# Shaping a minibinder for L-threonylcarbamoyladenylate synthase

How does a small protein grip a surface that mixes charged side chains, exposed loop backbone and nonpolar patches? Polar groups need partners to replace the water they lose on binding, while nonpolar groups need a close fit. This is the problem posed by a site on a bacterial L-threonylcarbamoyladenylate synthase.

Target sequence: MIIKDNKIENALINLNNGNMIIYETDTLYGLGVDATNSEAILKINKLKKRAMPLSVMLKSINEIRKYASVSENEFKIIEKILPGPFTLLLKPKPSNLSNFVTHNSNKIGIRVPNNKFCLQLLSKFKKPIITTSVNVHGTQSLNNIDEIEEKFFNIDIYEGNVNNDSNGSTILDFMENKINIIRQGDGMFNL

Starting design: SNEEYIEAINKIMEGAVDADEKFGLTKEQREAIVKALEAFQKAAYEAFTKKNGVDDVYDFSFF

Predicted starting complex, target first:
């Protein structure tokens, strides 16, 4: 159902009940659940027909070091680009995240979206939220709200303003003591 | 192969969700299943990476 009023309060209820949400971001619409809830992440895996590592969104760059190892030099770079349309691949640390976020791999994908709904929701929820594309594996991500509602009718959609021409987030890999651009999306980054 | 590893993980995890939907699991049963799935995924990933090296299991179209 498309939700237009009391979006934060409604989304909090869904997240606290282990339900999926679809929501505006600074790039595309995102699909998410409580990132500390393994049962909820399994629902995303079934919906997408693929159990793979997923990224999380955090309320601020100050939260990143709870979930990932970041040097002072790396943090200075992060301060210049987040909040923003970037996904950072960083070295994970032990945390309260479900093991199904990273699948014990050596990378965690982290976002701090430049989007008021996302940041307000994260501030009130006080836990990381999964953020992934609105699609089934092997299909194009959806960004039109009417198409999303038609295909994912059992999931509440928090309508907002997305970038209709978005190519998704720019993915930066911070591993190996250097920064590599894995995917050029909406975020402009120069090495 | 990387795809064969991913397919094995997908089948087990989907089966757990299907069982809950079909039979209505208790909280304790869901928690036990999650623990078993975590152990399975960890062991399978370690076996895969030992044989093939550290491999990227990411699908960046999800990001």
């Amino acid at each position: 159902m498309i939700i237009k009023d009391n979006k934060i309060e409604n989304a909090l209820i869904n997240l606290n009940n282990g339900n999926m949400i679809i929501y505006e971001t600074d790039t595309l619409y995102g699909l998410g659940v409580d990132a500390t809830n393994s049962e909820a992440i399994l629902k995303i895996n079934k919906l997408k027909k693929r159990a793979m590592p997923l990224s999380v969104m955090l309320k601020s760059i100050n939260e990143i070091r709870k979930y990932a190892s970041v040097s002072e030099n790396e943090f200075k770079i992060i301060e210049k680009i987040l909040p923003g349309p970037f996904t950072l691949l960083l070295k994970p640390k032990p945390s309260n995240l479900s093991n199904f976020v990273t699948h014990n791999s050596n990378k965690i994908g982290i976002r701090v979206p430049n989007n008021k709904f996302c940041l307000q929701l994260l501030s009130k929820f006080k836990k990381p939220i999964i953020t992934t594309s609105v699609n089934v594996h092997g299909t194009q991500s959806l960004n039109n709200i009417d198409e999303i509602e038609e295909k994912f009718f059992n999931i509440d959609i928090y309508e907002g303003n997305v970038n209709n021409d978005s190519n998704g987030s720019t993915i930066l890999d911070f591993m190996e003591n250097k920064i590599n651009i894995i995917r050029q999306g909406d975020g402009m980054f120069n090495l | 192969s990387n795809e064969e590893y991913i397919e094995a993980i997908n089948k087990i995890m989907e089966g757990a969700v299907d069982a809950d939907e079909k039979f209505g699991l208790t909280k304790e049963q869901r928690e036990a299943i999650v623990k078993a799935l975590e152990a399975f995924q960890k062991a399978a990933y370690e076996a895969f990476t030992k044989k093939n090296g550290v491999d990227d299991v990411y699908d960046f179209s999800f990001f």

The binder has 63 residues and meets the target with two helices and a C-terminal loop. All structures and outcomes here are computed predictions, not laboratory measurements. Each variant is made from and compared with the parent, the best design up to that point.

## Y45N

Q: Is Y45N a good or a bad idea for binding?

A: A good idea; predicted affinity rises. The binder's Tyr45, on helix 2, rests against target Asn104 and Ser105, whereas asparagine hydrogen-bonds to the backbone of target His103. Binder Asn10 and Gln41 also gain hydrogen bonds, though Met13 and Leu37 lose some packing. A small amide may suit this polar loop better than a bulky ring. Y45N is carried forward.

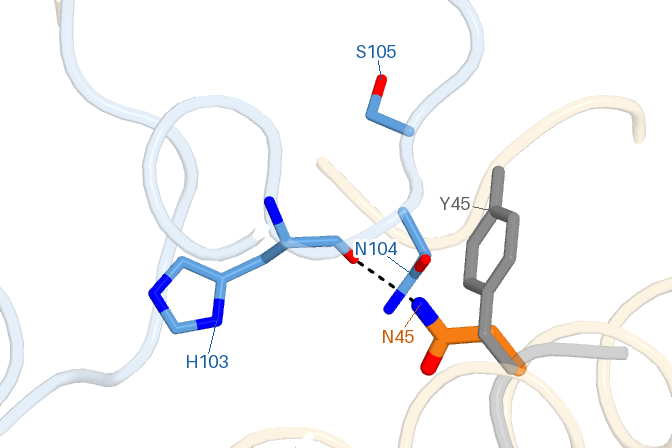
Y45N, with the old side chain in gray, the new one in orange, and target His103, Asn104 and Ser105 in blue. Only one of the repeated predictions is pictured each time, with dashes for its possible hydrogen bonds; the discussion ignores those that don't recur across predictions.

## F63Q

Q: Is the F63Q variant a poorer binder than the parent?

A: Yes, it is predicted to be far poorer. Phe63, the binder's last residue, nestles among target Pro53, Leu54, Ser55, Thr87, Leu89 and Gly109. Glutamine leaves this pocket and hydrogen-bonds to target Thr27 and Arg111, and the binder shifts position. The new polar contacts apparently cannot make up for the ring's packing.

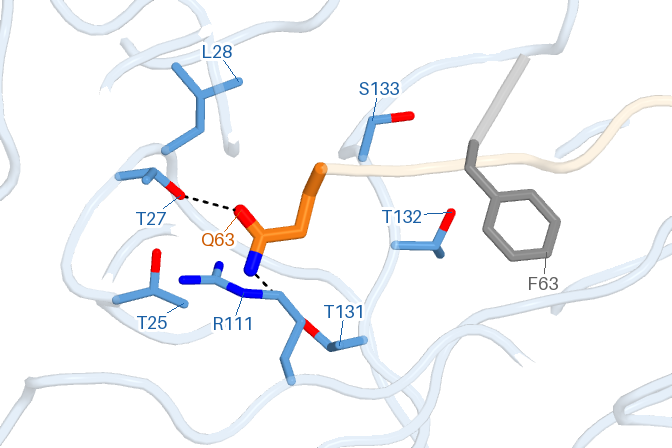
F63Q near target Thr25, Thr27, Arg111 and Thr132, with the parent laid onto the new pose.

## F63I

Q: If we swap in F63I, does the binder hold onto the target any differently?

A: Yes, it loses much of its predicted hold. Isoleucine also leaves the pocket, settling against target Thr25, Thr131 and Thr132, while binder Tyr58 loses contacts with target Met52 and His103. Being nonpolar seems insufficient here: a short, branched side chain probably cannot stand in for a flat ring.

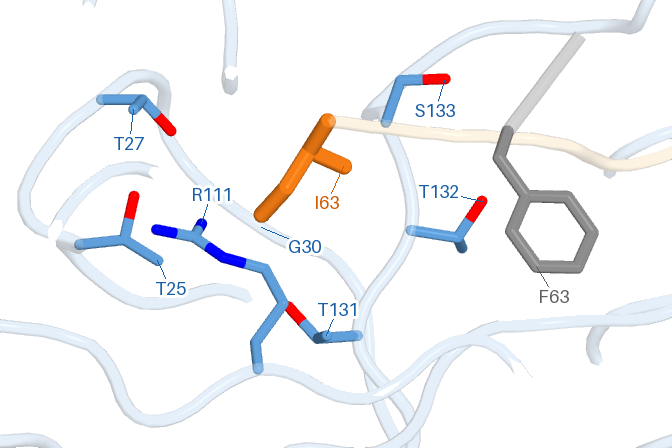
F63I near target Thr25, Thr131 and Thr132, with the parent laid onto the new pose.

## F62L

Q: Does F62L make the binder stick better?

A: No, predicted binding stays roughly where it was. Phe62, in the binder's loop, lies against target His137, while leucine only grazes target Met52. The His137 contact therefore appears dispensable. The parent keeps Phe62.

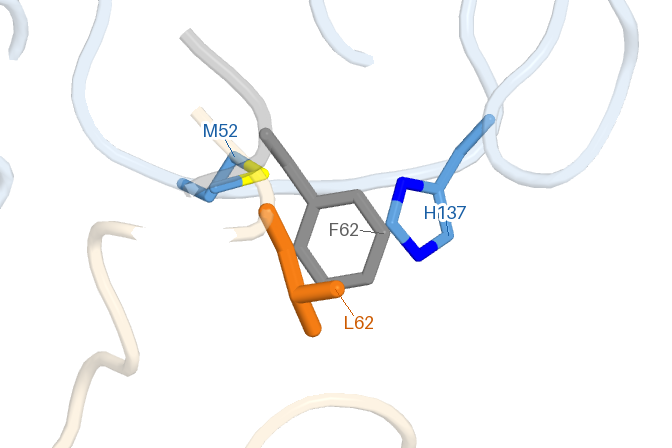
F62L with target Met52 and His137.

## I9Y

Q: Where does I9Y belong: stronger binder, weaker binder or no change?

A: A much weaker binder, by prediction. Ile9, on the binder's helix 1, has no steady target contact. Tyrosine reaches target Ala51 and His103, but binder Asn10 and Tyr58 lose hydrogen bonds to the target backbone, and binder Glu14 leaves target Lys46. The added bulk may disturb contacts worth more than those it makes.

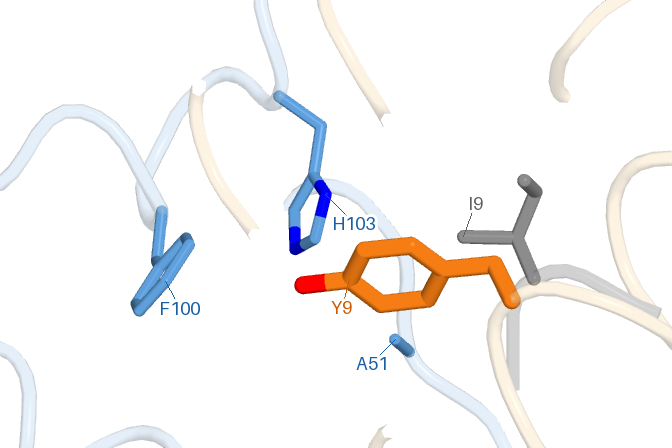
I9Y with target Ala51, Phe100 and His103.

## N10Q

Q: N10Q: good idea or bad idea for binding?

A: Good idea; computed affinity rises. Asn10, on the binder's helix 1, hydrogen-bonds to the backbone of target Arg50 and Ala51. Glutamine keeps these bonds, reaches the backbone of target Asn45 as well, and extends its packing to Lys49 and Ala51. Its extra methylene probably brings the amide within range of more backbone partners. N10Q joins Y45N in the parent.

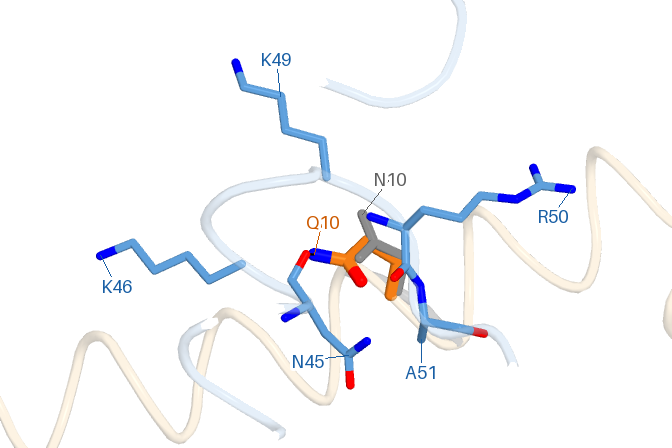
N10Q with target Asn45, Lys49, Arg50 and Ala51.

## Q10D and D55N

Q: Is the variant with Q10D and D55N a poorer binder than the parent?

A: Yes, far poorer in the prediction. Asp10 keeps the hydrogen bond to the backbone of target Ala51 but loses those to Asn45 and Arg50. Position 55, in the binder's loop, only brushes target Asn106 either way. Aspartate is shorter than glutamine and lacks a side-chain donor, which could explain the loss, but neither substitution is tested alone.

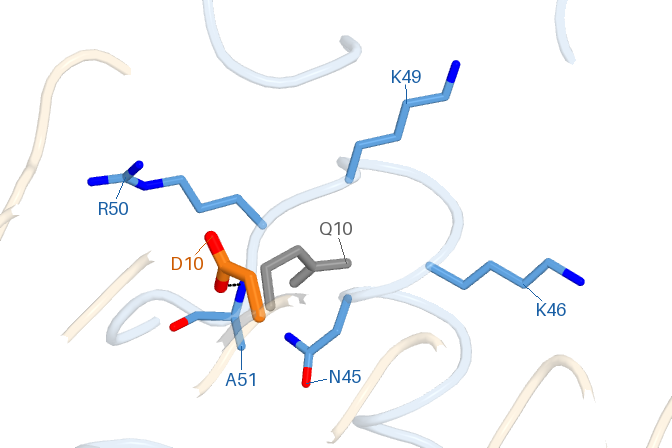
Q10D with target Asn45, Arg50 and Ala51.

## V17W and F63M

Q: With V17W and F63M swapped in, does the binder hold on any differently?

A: Yes, its modelled hold is much weaker. On helix 1, Trp17 keeps valine's contacts with target Leu42 and Lys46 and adds Glu39. Met63 stays by target Pro53, Leu54 and Ser55 but loses Thr87, Leu89, Gly109 and Ile171. Binder Gln10, Met13 and Glu14 lose contacts too. An underfilled pocket, a crowded helix or both could be responsible.

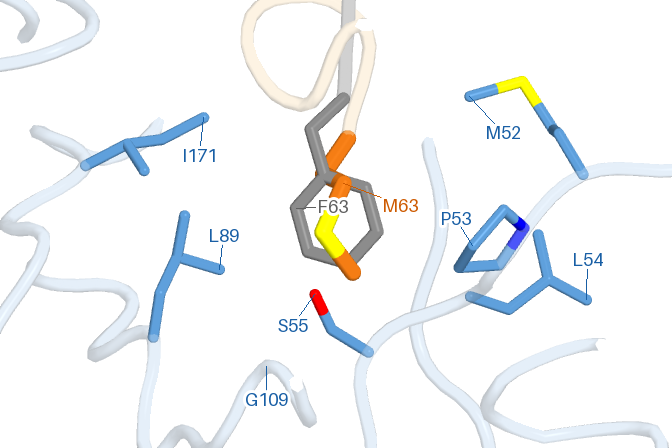
F63M with target Pro53, Leu54, Ser55 and Leu89.

## R30K

Q: Does R30K help the binder stick to the target?

A: No, expected binding is about the same. Arg30, on the binder's helix 2, lies against target Glu39 and forms a salt bridge with it, and lysine does likewise. Either long, positive side chain seems to serve. The parent retains arginine.

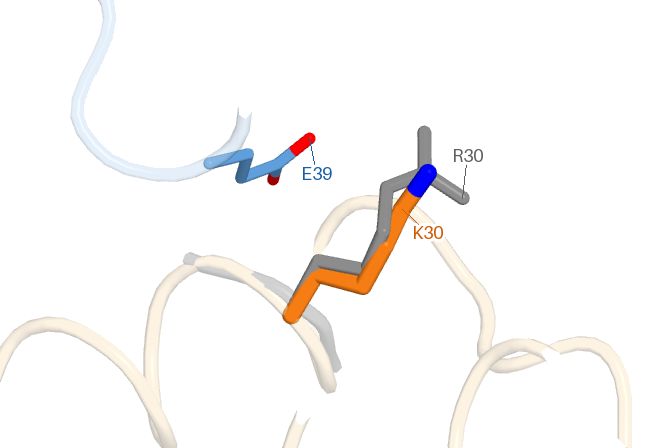
R30K with target Glu39.

## D55Y

Q: Which bin fits D55Y: stronger, weaker or unchanged?

A: Predicted to be much weaker. Binder Asp55 only skims target Asn106, and tyrosine finds no lasting partner. Elsewhere, binder Met13 gains contact with target His103, and binder Phe63 loses target Ile171. These small changes do not explain so large a drop.

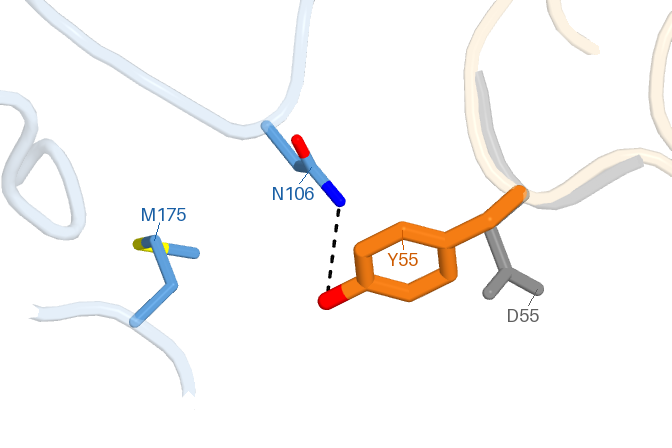
D55Y with target Asn106 and Met175.

## Q10I and L37M

Q: Are Q10I and L37M together a good or a bad idea?

A: A bad idea; predicted binding drops sharply. In the parent, Gln10 hydrogen-bonds to the target backbone, and Leu37 on helix 2 lightly touches target Leu42 and Phe100. The variant cannot be placed reliably, so its contacts are unknown. Isoleucine's side chain cannot form hydrogen bonds, a plausible cause, though L37M may contribute.

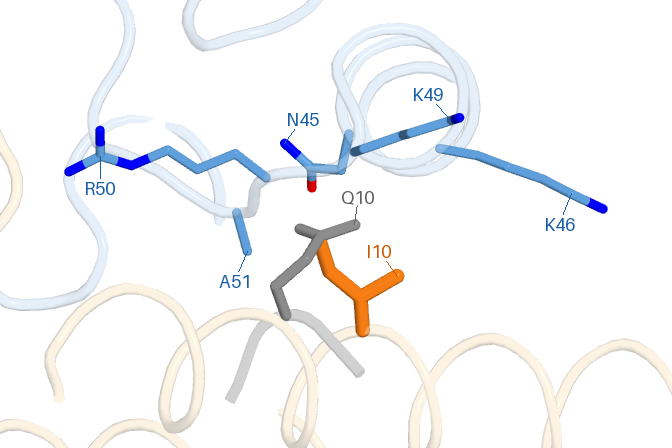
Q10I with target Asn45, Lys49, Arg50 and Ala51.

## Q41R

Q: Does the Q41R variant bind more poorly than the parent?

A: Yes, it is computed to bind far more poorly. Gln41, on the binder's helix 2, sits against target His103 and hydrogen-bonds to it. With arginine, no trustworthy arrangement of the complex emerges. A longer, positive side chain may be unwelcome at a site already rich in basic residues.

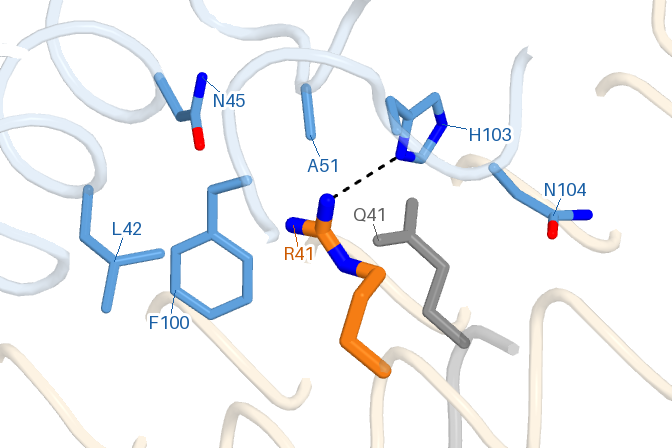
Q41R with target Phe100, His103 and Asn104.

## M13L and L37F

Q: If we swap in M13L and L37F, does the binder's hold change?

A: Yes, the predicted hold weakens greatly. Met13, on the binder's helix 1, packs against target Leu42 and Phe100, which binder Leu37 just reaches. The variant's placement is too uncertain to read contacts from. Branching at 13 or a ring at 37 might fit this patch badly, but their effects cannot be separated.

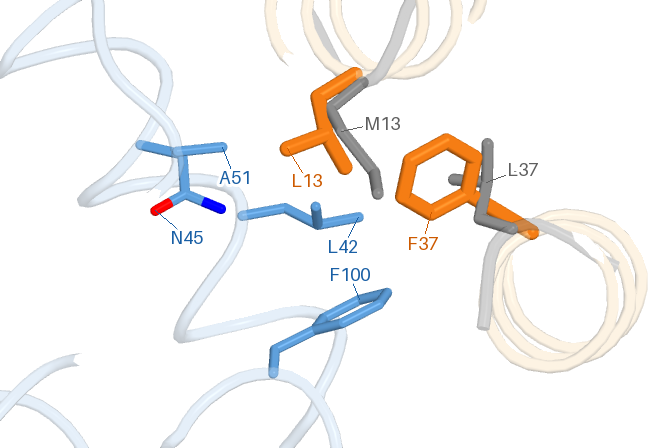
M13L and L37F with target Leu42 and Phe100.

## R30A

Q: Does R30A make the binder stick better?

A: No, it makes modelled binding much worse. Alanine cannot form the salt bridge that binder Arg30 makes with target Glu39, and the variant has no dependable pose. Since lysine is tolerated, the likely requirement is a positive charge that can reach Glu39.

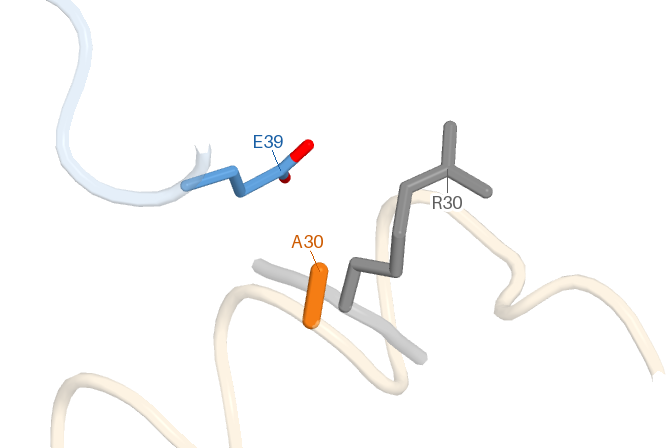
R30A near target Glu39, with the variant laid onto the parent's pose.

## F63W

Q: Should F63W be sorted as stronger, weaker or no change?

A: Far weaker, as predicted affinity goes. Binder Phe63 occupies the pocket around target Leu54 and Leu89, but with tryptophan the complex cannot be modelled with confidence. The double ring may be too large. Taken with the other substitutions here, this suggests that the pocket selects for phenylalanine's size and shape.

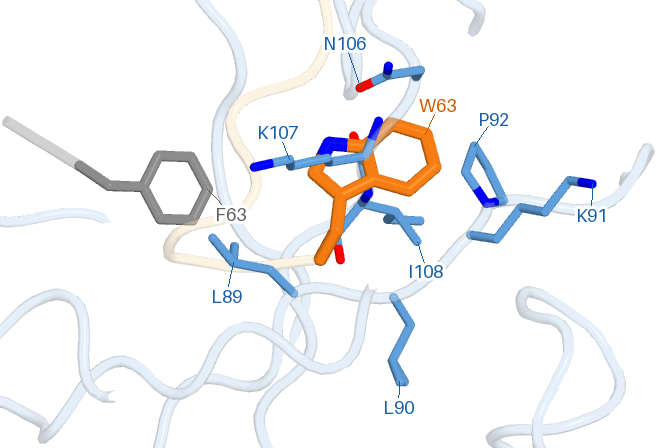
F63W near target Leu89, Lys107 and Ile108, with the variant laid onto the parent's pose.

## Y58W

Q: Y58W: good or bad for binding?

A: Bad; computed binding falls steeply. Tyr58, in the binder's loop, contacts target Met52, Pro53, His103 and Ser105 and hydrogen-bonds to the His103 backbone. Tryptophan keeps the packing but loses that bond, and binder Phe63 loses target Ile171. Gains by binder Met13, Ser61 and Phe62 do not compensate, suggesting that the tyrosine hydroxyl matters.

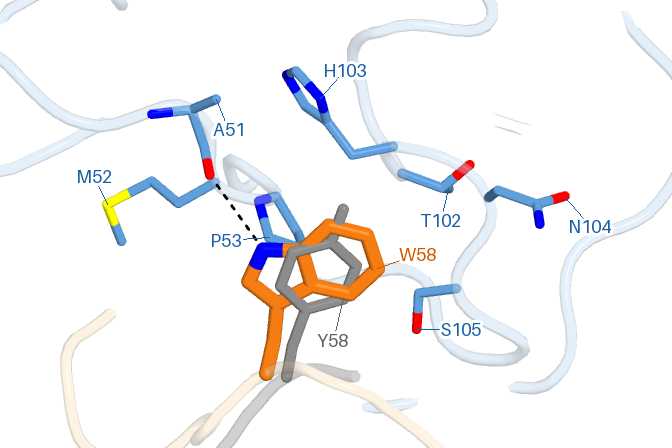
Y58W with target Met52, Pro53, His103 and Ser105.

## M13E and Q41E

Q: Is the variant with M13E and Q41E a poorer binder than the parent?

A: No, it is predicted to be a better one. Glu13 keeps methionine's contact with target Leu42, gives up Phe100, and hydrogen-bonds to target Asn45 and His103. Glu41 leaves His103 and bonds through its own backbone to target Asn104. Binder Asn45 trades its His103 backbone bond for packing against Asn104, and binder Leu37 settles against target Phe100. Added negative charge may complement this basic surface, although neither substitution can be credited alone. Both are kept.

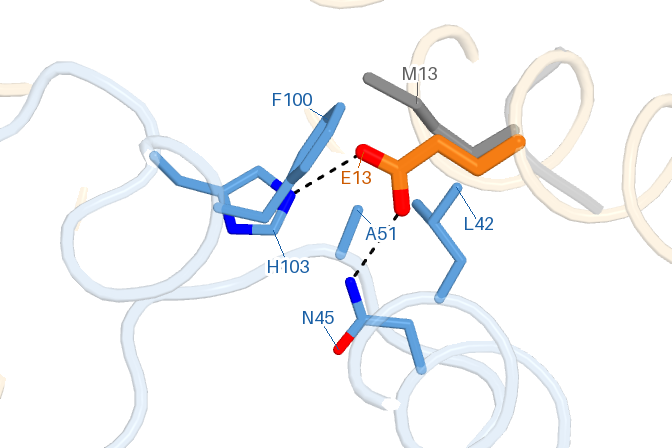
M13E with target Leu42, Asn45, Phe100 and His103.

## The design with N10Q, M13E, Q41E and Y45N

The best design overall carries these four substitutions. It is predicted to bind far better than the starting design, and its interface is modelled with confidence.

Final sequence: SNEEYIEAIQKIEEGAVDADEKFGLTKEQREAIVKALEAFEKAANEAFTKKNGVDDVYDFSFF

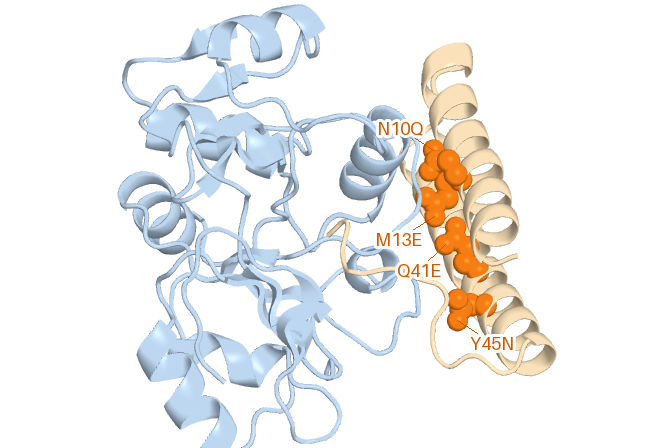
The final complex, with the target in pale blue, the binder in pale orange and the side chains that differ from the start as orange spheres.

## What this target wants from a binder

In the binder's C-terminal loop, the predictions favor two particular rings. Phe63 fills the pocket around target Pro53, Leu54 and Leu89, and Tyr58 combines packing with a hydrogen bond to the backbone of target His103. Position 62 is less demanding and accepts leucine.

On the helices, they favor polar side chains with suitable reach: glutamine at 10 for the target backbone at Asn45, Arg50 and Ala51, asparagine over tyrosine at 45, and glutamates at 13 and 41 as a pair. Position 30 does best with arginine or lysine facing target Glu39. Salt bridges from binder Glu3 to target Arg50, and from binder Asp18 and Glu21 to target Lys46, appear in both the starting and final models, though no variant tests them.

The predictions argue against replacing Phe63, putting tryptophan at 58, shortening position 30 to alanine, or placing arginine at 41. They also disfavor tyrosine at 9 or 55, so a position with little target contact is not necessarily free to change.